The target is the transcriptional antiterminator Rof from a Gammaproteobacteria bacterium.

Target sequence: MGSEYESIDCSTYSEYELAIIWRQRLRLRWRDEDDLDHLEIVRPMDLETLRGEEFLIAQTASKERLRVRLDHILQAITLPEEAPENHSERHQ

Starting nanobody, numbered sequentially along the chain: EVKLVESGGGLVQPGGSLRLSCAASGSPTIPNTMGWYRQTPGKQRDLVADISRDGLIIYGDSVKGRFTISRDNTKNTVYLQMNSLKPEDTAVYYCYGQLSLLKQYWGQGTQVTVSS

A model of the two together, with the target as the first chain:
Amino acid sequence: MGSEYESIDCSTYSEYELAIIWRQRLRLRWRDEDDLDHLEIVRPMDLETLRGEEFLIAQTASKERLRVRLDHILQAITLPEEAPENHSERHQ
Amino acid sequence: EVKLVESGGGLVQPGGSLRLSCAASGSPTIPNTMGWYRQTPGKQRDLVADISRDGLIIYGDSVKGRFTISRDNTKNTVYLQMNSLKPEDTAVYYCYGQLSLLKQYWGQGTQVTVSS
Repeated sequence: MGSEYESIDCSTYSEYELAIIWRQRLRLRWRDEDDLDHLEIVRPMDLETLRGEEFLIAQTASKERLRVRLDHILQAITLPEEAPENHSERHQ
Repeated sequence: EVKLVESGGGLVQPGGSLRLSCAASGSPTIPNTMGWYRQTPGKQRDLVADISRDGLIIYGDSVKGRFTISRDNTKNTVYLQMNSLKPEDTAVYYCYGQLSLLKQYWGQGTQVTVSS
């Protein structure tokens, strides 16, 4: 029951690191230890390792601190920046 | 490299309907999340709706109950059925796809105008 950590791949871990460095807001969906799903817009703050398990430390819009085990994250989406005129691989 | 091709925009009267579609190509990997944002001149892009590969759907508050998003993973295409359209829905609608956390792609935008 959510006890055994399954390591995420290195490229995904590196993307979390970059999201923290670039201060990119994420829309995060995760499942807690009670098998309840959560969906929040968060700002990733840090990554933490404890006893071989890896966690995302993030802050919600209400300034609450979250600690989510990486393998419990079901979806993470980088939110578009305001007026993203030409920095991504978009046609505009 | 992912390319997003949008279609279905146009002019419609209030109370009318439109269906937008957006096909993703140029990658063997299906984007994790696809959806739509819209933008009125001088304002930030607002989420309209998106849908994950696994069927998780999120709607913006202003469109709940009127718009329906769906996805065909075999065609790598997302659809937006827009019903009960209001003048406030007038905007450029951008298709959006996210292949991984930091790899995101945008379509060119299609104009939707709701006017009598």

Every structure and binding outcome described here comes from computation rather than experiment.

## Round 1: Leu102 to Lys

Binder Leu102, in the CDR3 loop, rests against target Glu15 and Leu18, and its backbone hydrogen-bonds to Glu15. The Lys variant is predicted to be a weaker binder than the starting design, which remains the current lead. No reliable pose emerges, but a charged side chain plausibly suits the nonpolar surface of Leu18 poorly, even with an acid nearby.

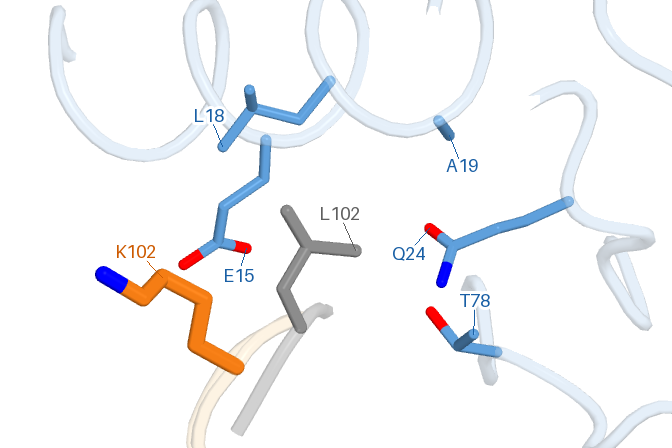
Binder Leu102 to Lys near target Glu15 and Leu18, with the old side chain gray, the new one orange and target residues blue. Here and below, any dashes link polar atoms that lie close in one sampled model; a bond that most other predictions lack is treated as absent in the text.

## Round 2: Leu101 to Ile

Binder Leu101 touches target Glu15, Tyr16, Leu26, Ala76 and Ile77, with backbone hydrogen bonds to Glu15 and Thr78. Introduced into the current lead, Ile produces a large gain in predicted binding, and the swap is kept.

Ile101 retains Glu15, Tyr16 and Ala76 and pairs backbone to backbone with Thr78. As the pose shifts, binder Tyr37 and Leu47 reach target Arg27 and binder Asp50 bonds to target Gln75, while binder Thr33, Ile58 and Gln98 lose contacts. Branching close to the backbone may favor an extended conformation suited to pairing with the target chain.

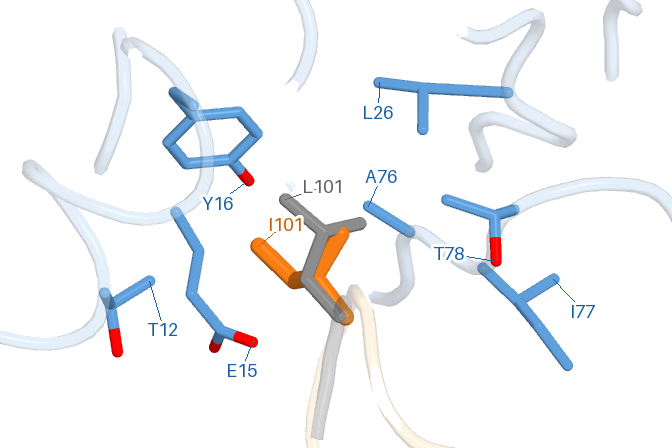
Binder Leu101 to Ile among target Glu15, Tyr16, Ala76 and Thr78.

## Round 3: Tyr96 to Gly

Binder Tyr96, at the base of CDR3, lies against target Ile77. The modelled interaction of the Gly variant loses strength against the current lead, so Tyr stays. Gly96 makes no lasting contact, and the binder shifts, its Gln44 bonding to target Arg25. Removing the ring probably costs both packing and support for the loop.

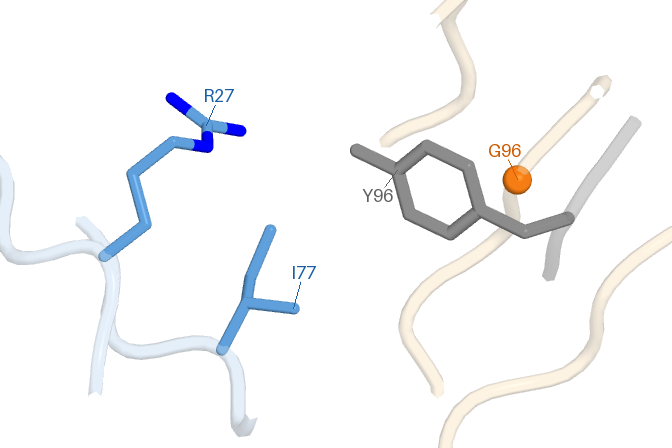
Binder Tyr96 to Gly, with target Arg27 and Ile77.

## Round 4: Ser100 to Arg

Binder Ser100, in CDR3, hydrogen-bonds to target Glu15. Predicted binding strength for the Arg variant is far lower than for the current lead, and the swap is dropped. Without a dependable pose, contacts cannot explain the loss. Arginine complements glutamate in charge, but its bulk may be hard to accommodate in this particular design.

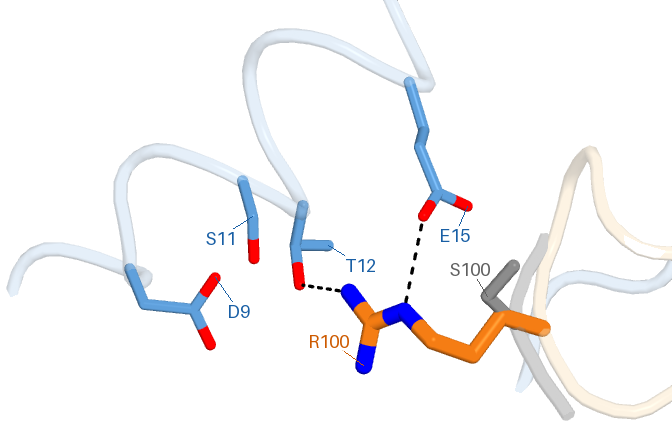
Binder Ser100 to Arg near target Asp9, Ser11, Thr12 and Glu15.

## Round 5: Asp50 to Gly

Binder Asp50, in CDR2, forms a salt bridge with target Arg27 and a hydrogen bond with target Gln75. Taken on its own, Gly is predicted to disfavor binding strongly, so Asp stays. The variant cannot be placed with confidence, which suggests that the carboxylate anchors the binder to the target's strands.

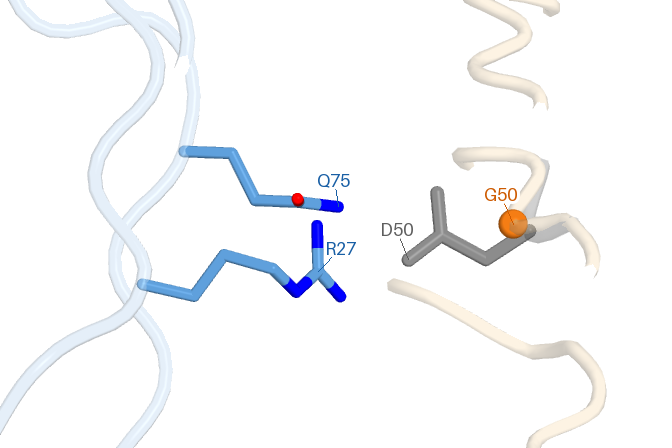
Binder Asp50 to Gly, overlaid on the earlier pose beside target Arg27 and Gln75.

## Round 6: Asp50 to Gly and Leu102 to Lys

These swaps together alter the binder's link to target Arg27 and Gln75 and its contact with target Glu15 and Leu18. Predicted affinity falls sharply, and neither is kept. No convincing complex forms in the model. Each swap is unfavorable alone, and neither appears to compensate for the other.

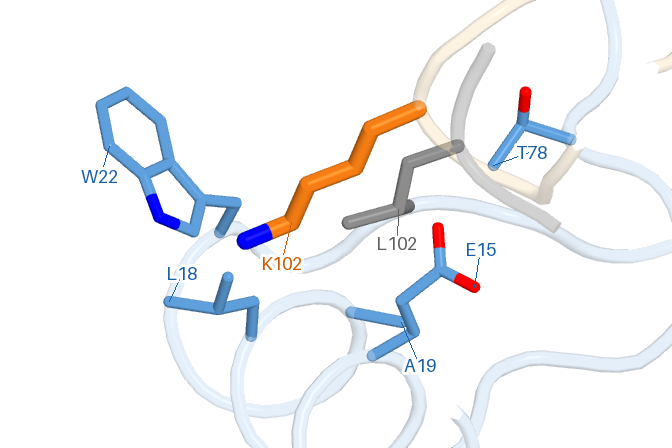
Binder Leu102 to Lys from the double variant, overlaid on the earlier pose near target Glu15, Leu18 and Trp22.

## Round 7: Leu102 to Gly

This swap removes the binder side chain that meets Glu15 and Leu18 on the target helix. The Gly variant is predicted to be a much weaker binder than the current lead and is discarded. Its placement is uncertain, and either lost nonpolar contact or a floppier loop could be responsible.

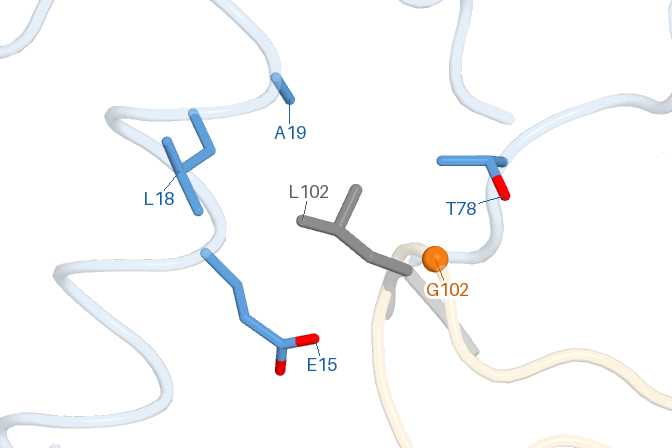
Binder Leu102 to Gly, overlaid on the earlier pose near target Glu15 and Leu18.

## Round 8: Leu102 to Ala

Alanine leaves a methyl group where binder Leu102 meets target Glu15 and Leu18. Introduced into the current lead, it produces a large loss in computed binding, so Leu stays. Again there is no trustworthy pose. Since alanine lacks glycine's unusual flexibility, missing nonpolar bulk is the likelier explanation for both results.

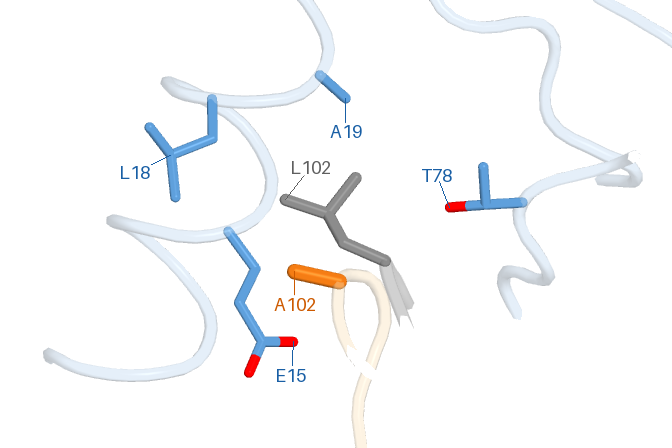
Binder Leu102 to Ala beside target Glu15, Leu18 and Ala19.

## Round 9: Ile58 to Thr

Binder Ile58, in CDR2, leans on target Arg29 and Leu39. The modelled interaction of the Thr variant gains strength, and it becomes the current lead.

Thr58 hydrogen-bonds to target Arg27 and Arg29. Threonine keeps a branched shape while adding a hydroxyl, which probably suits these polar neighbors better. Elsewhere, binder Thr33 gains target Gln75 and Ile77, and binder Leu102 reaches target Trp22, although binder Tyr37, Asp50 and Tyr96 give up contacts with Arg27, Gln75 and Ile77, respectively.

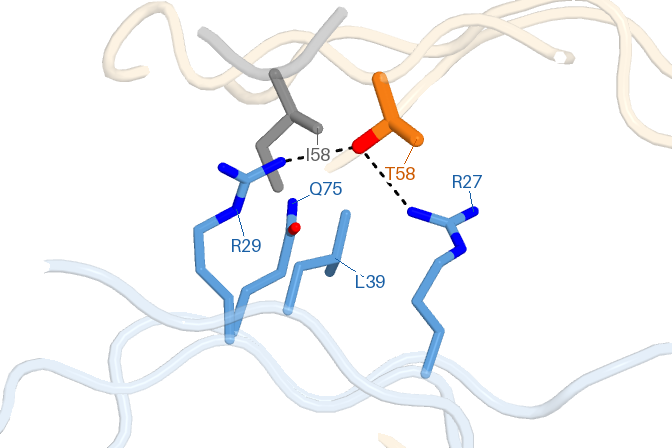
Binder Ile58 to Thr beside target Arg27, Arg29 and Leu39.

## Round 10: Asp50 to Arg and Leu102 to Gln

Binder Asp50 pairs with target Arg27, while binder Leu102 now touches target Glu15, Leu18 and Trp22. Computed binding strength for the double variant is far below that of the current lead, and both swaps are dropped. No pose is well supported. Repulsion from Arg27 and a polar amide against nonpolar residues are both plausible causes, but their effects cannot be separated.

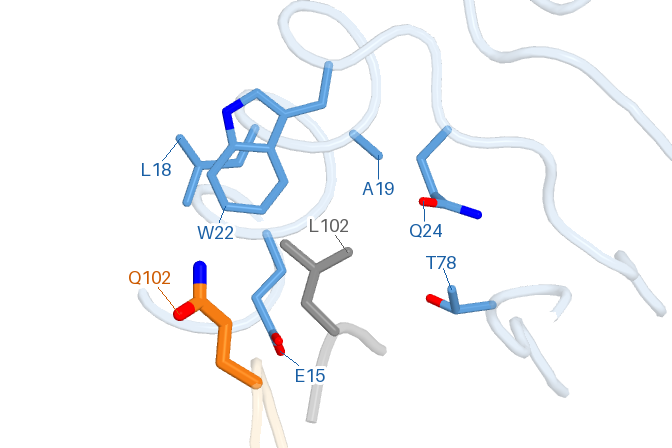
Binder Leu102 to Gln from the double variant, overlaid on the earlier pose near target Glu15, Leu18 and Trp22.

## Round 11: Gln98 to Tyr and Ser100 to Arg

In CDR3, binder Gln98 touches target Ile77 and binder Ser100 bonds to target Glu15. Taken together, the swaps are predicted to favor binding, and both are carried forward.

Tyr98 spreads across target Ile77, Thr78 and Pro80 and bonds to the Thr78 backbone. Arg100 lies along target Ser11 and Thr12 and forms a salt bridge with Glu15. In the shifted pose, binder Arg45, Leu56 and Tyr96 gain target Glu81, Leu74 and Pro80, respectively, while binder Ile101, Gln104 and Trp106 lose some contact around target Thr78 and Pro80.

Arg100 alone is unfavorable in round 4, so its effect seems to depend on context. Tyr98 may help seat it, but Thr58 is also new since that round, and neither swap can take sole credit.

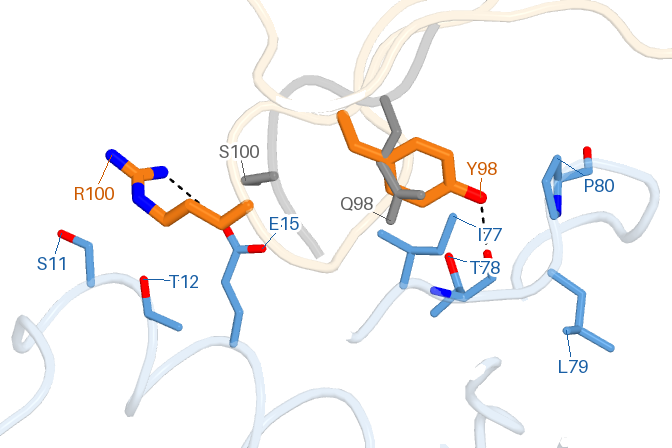
Binder Gln98 to Tyr and Ser100 to Arg, with target Ser11, Thr12, Glu15, Ile77, Thr78 and Pro80.

## Round 12: Asp50 to Gly

Binder Asp50 still makes its salt bridge to target Arg27 in the current lead. With Gly, predicted affinity drops steeply, and the swap is rejected. The model finds no settled pose, suggesting that the added contacts elsewhere cannot replace this charge pair.

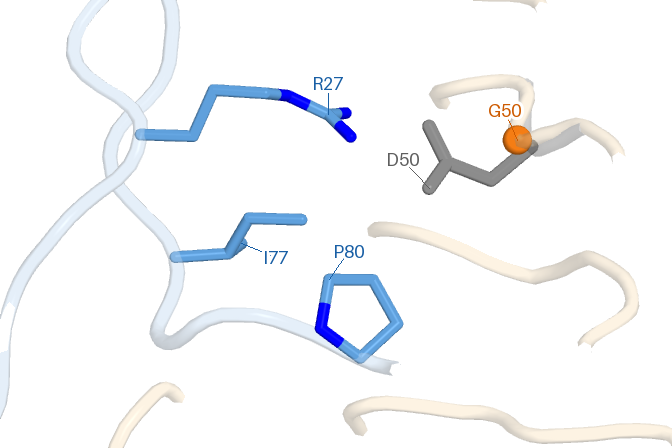
Binder Asp50 to Gly, overlaid on the earlier pose with target Arg27, Ile77 and Pro80.

## Round 13: Ser52 to Thr

Binder Ser52, in CDR2, only grazes target Gln75. The Thr variant is predicted to be a much weaker binder than the current lead, so Ser stays. Thr52 holds no consistent contact, and the pose shifts, separating binder Leu56 from target Arg29 and breaking the bond from binder Thr58 to target Arg27. The extra methyl may disturb how CDR2 sits, though its own contacts explain little.

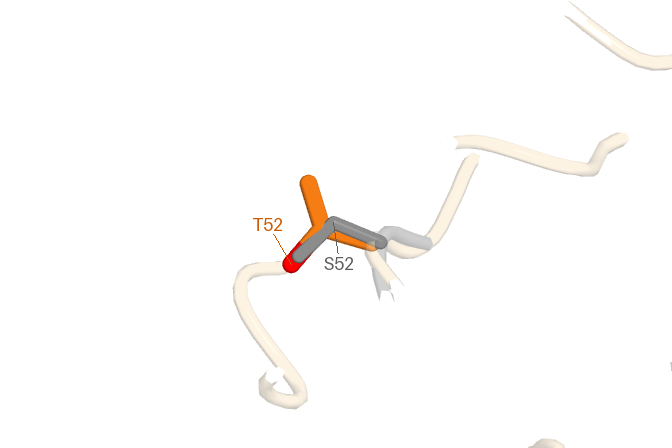
Binder Ser52 to Thr, with the old binder overlaid on the new pose and no target residue close enough to draw.

## Round 14: Leu102 to Phe

This swap puts an aromatic ring where binder Leu102 meets target Glu15, Leu18 and Trp22. Introduced into the current lead, it produces a large loss in predicted binding and is dropped. The binder docks differently, with Phe102 against target Thr12, Glu15, Tyr16, Leu26 and Ala76, much of the site that binder Ile101 otherwise fills. Position 102 seems to require leucine's shape as well as its hydrophobicity.

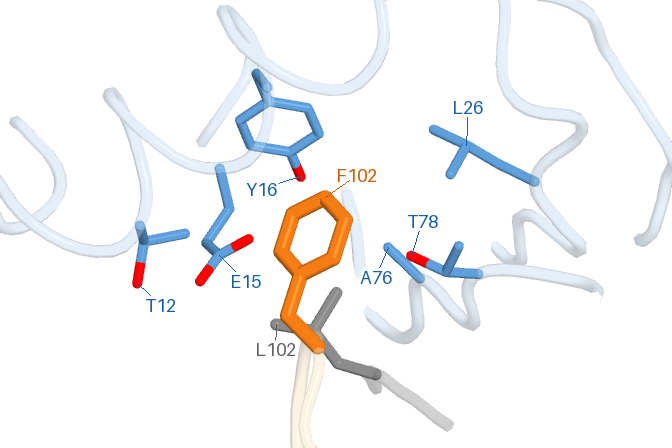
Binder Leu102 to Phe near target Glu15, Tyr16, Leu26 and Ala76, with the old binder overlaid on the new pose.

## Round 15: Ile101 to Leu

Binder Ile101 sits among target Thr12, Glu15, Tyr16, Ala76 and Ile77 and pairs with the Thr78 backbone. On reversion to Leu, the modelled interaction loses much of its strength, so Ile stays. Leu101 still bonds to Glu15 and Thr78 but leaves Thr12 and Ile77, and the shifted binder loses the Arg45, Leu56 and Tyr96 contacts gained in round 11. As in round 2, the position of the branch appears to influence how the whole binder sits.

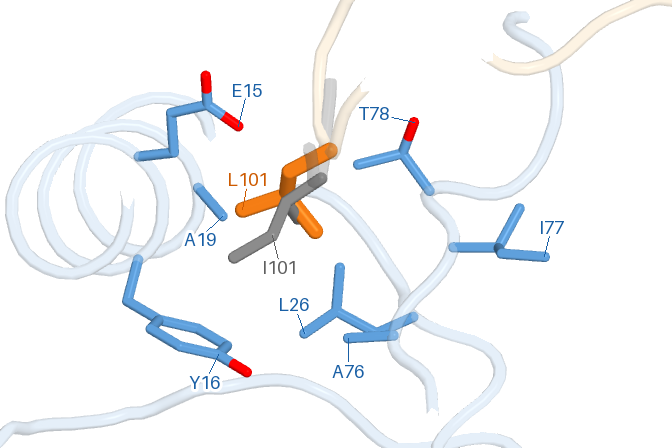
Binder Ile101 to Leu among target Glu15, Tyr16, Ala76 and Ile77.

## Round 16: Leu56 to Gln

Binder Leu56, in CDR2, rests on target Arg29 and Leu74. Expected binding strength for the Gln variant is far lower than for the current lead, and the swap is discarded. Gln56 finds no stable partner, and the binder adopts another pose. An amide is probably a poor match for Leu74 and the hydrocarbon stem of Arg29.

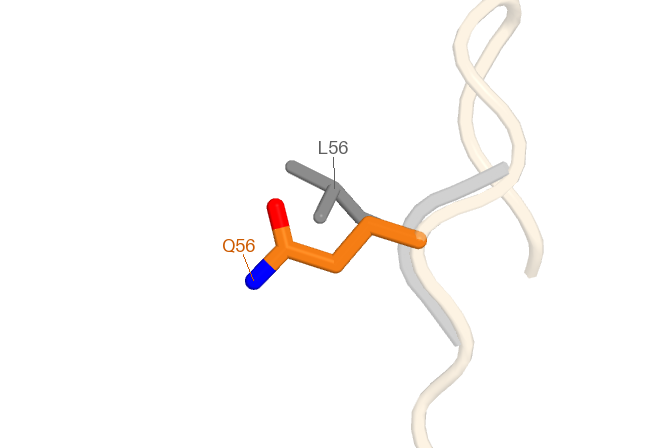
Binder Leu56 to Gln, with the old binder overlaid on the new pose and no target residue near enough to show.

## Round 17: Ser52 to Thr and Lys103 to Ala

Binder Ser52 brushes target Gln75, and binder Lys103, in CDR3, bonds to the backbone of target Pro80. Taken together, the swaps are predicted to disfavor binding, and neither is kept.

Thr52 now presses against Gln75, Ala103 only skims target Glu15, and binder Tyr96 and Tyr98 both lose Pro80. Lys103 may help hold that target loop against the rings. However, the loss is milder than with Thr52 alone, so it cannot simply be assigned to Ala103.

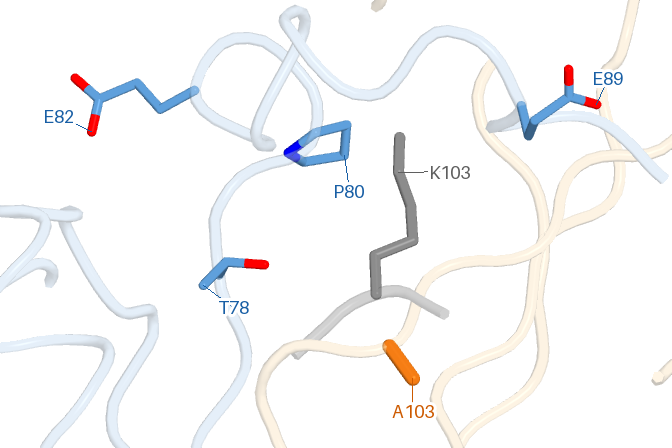
Binder Lys103 to Ala, with target Thr78, Pro80, Glu82 and Glu89.

## Round 18: Thr33 to Ile

Binder Thr33, in CDR1, hydrogen-bonds to target Gln75. With Ile, computed affinity falls a long way, so Thr stays. The binder takes a different pose in which Ile33 scarcely reaches Gln75. The likely cause is the exchange of a bonding hydroxyl for extra hydrocarbon beside a polar partner.

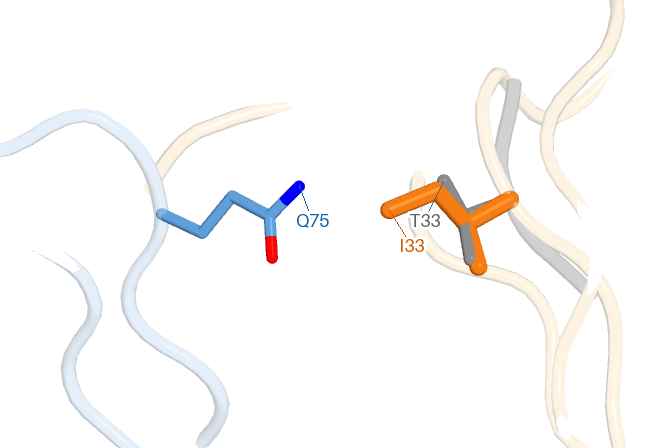
Binder Thr33 to Ile near target Gln75, with the old binder overlaid on the new pose.

## Round 19: Tyr96 to Val

Binder Tyr96 now lies against target Pro80. The Val variant is predicted to be a weaker binder than the current lead and is not kept. Val96 makes no persistent contact, and in the shifted pose binder Tyr98 also loses Pro80. A new salt bridge from binder Arg100 to target Asp9 does not make up the difference. Valine, like glycine, probably lacks the reach of the ring.

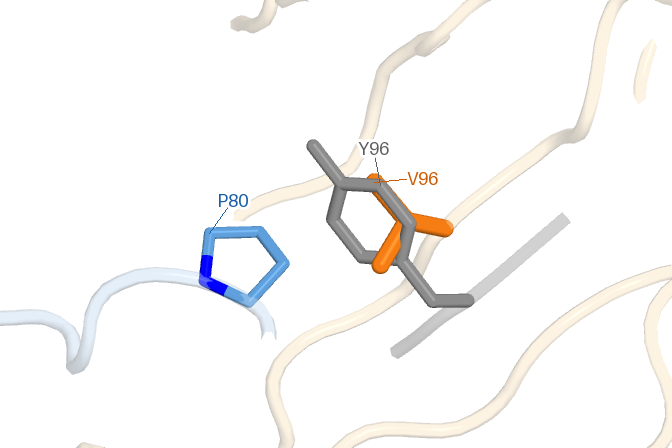
Binder Tyr96 to Val beside target Pro80.

## What the target wants

The best design is the lead from round 11, which carries Ile58 to Thr, Gln98 to Tyr, Ser100 to Arg and Leu101 to Ile. It is predicted to bind far better than the starting nanobody.

Final sequence: EVKLVESGGGLVQPGGSLRLSCAASGSPTIPNTMGWYRQTPGKQRDLVADISRDGLITYGDSVKGRFTISRDNTKNTVYLQMNSLKPEDTAVYYCYGYLRILKQYWGQGTQVTVSS

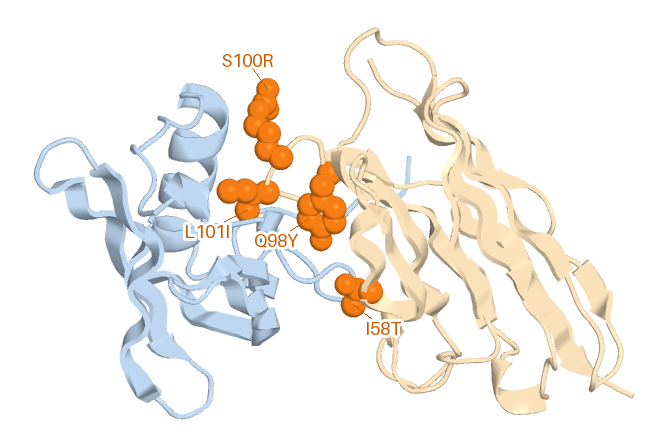
The final complex, with the target pale blue, the binder pale orange and side chains that differ from the start as orange spheres.

Along the target helix, the predictions favor precisely shaped aliphatic side chains in CDR3. Binder Ile101 fits between target Tyr16 and Ala76 better than leucine does, and binder Leu102, against target Leu18 and Trp22, outperforms the smaller, charged and aromatic replacements tried. Binder Tyr98 and Arg100 are favored as a pair, reaching target Pro80 and Glu15, with the ring of binder Tyr96 also covering Pro80.

On the target strands, the predictions favor an acid at binder position 50 opposite Arg27, small hydroxyl side chains at binder positions 58 and 33 for the target's arginines and Gln75, and a nonpolar binder Leu56 against target Leu74. They disfavor removing the Asp50 salt bridge, shrinking Tyr96 or enlarging Ser52 to Thr. Even conservative swaps can move the whole modelled binder, so each is best judged in the design that will carry it.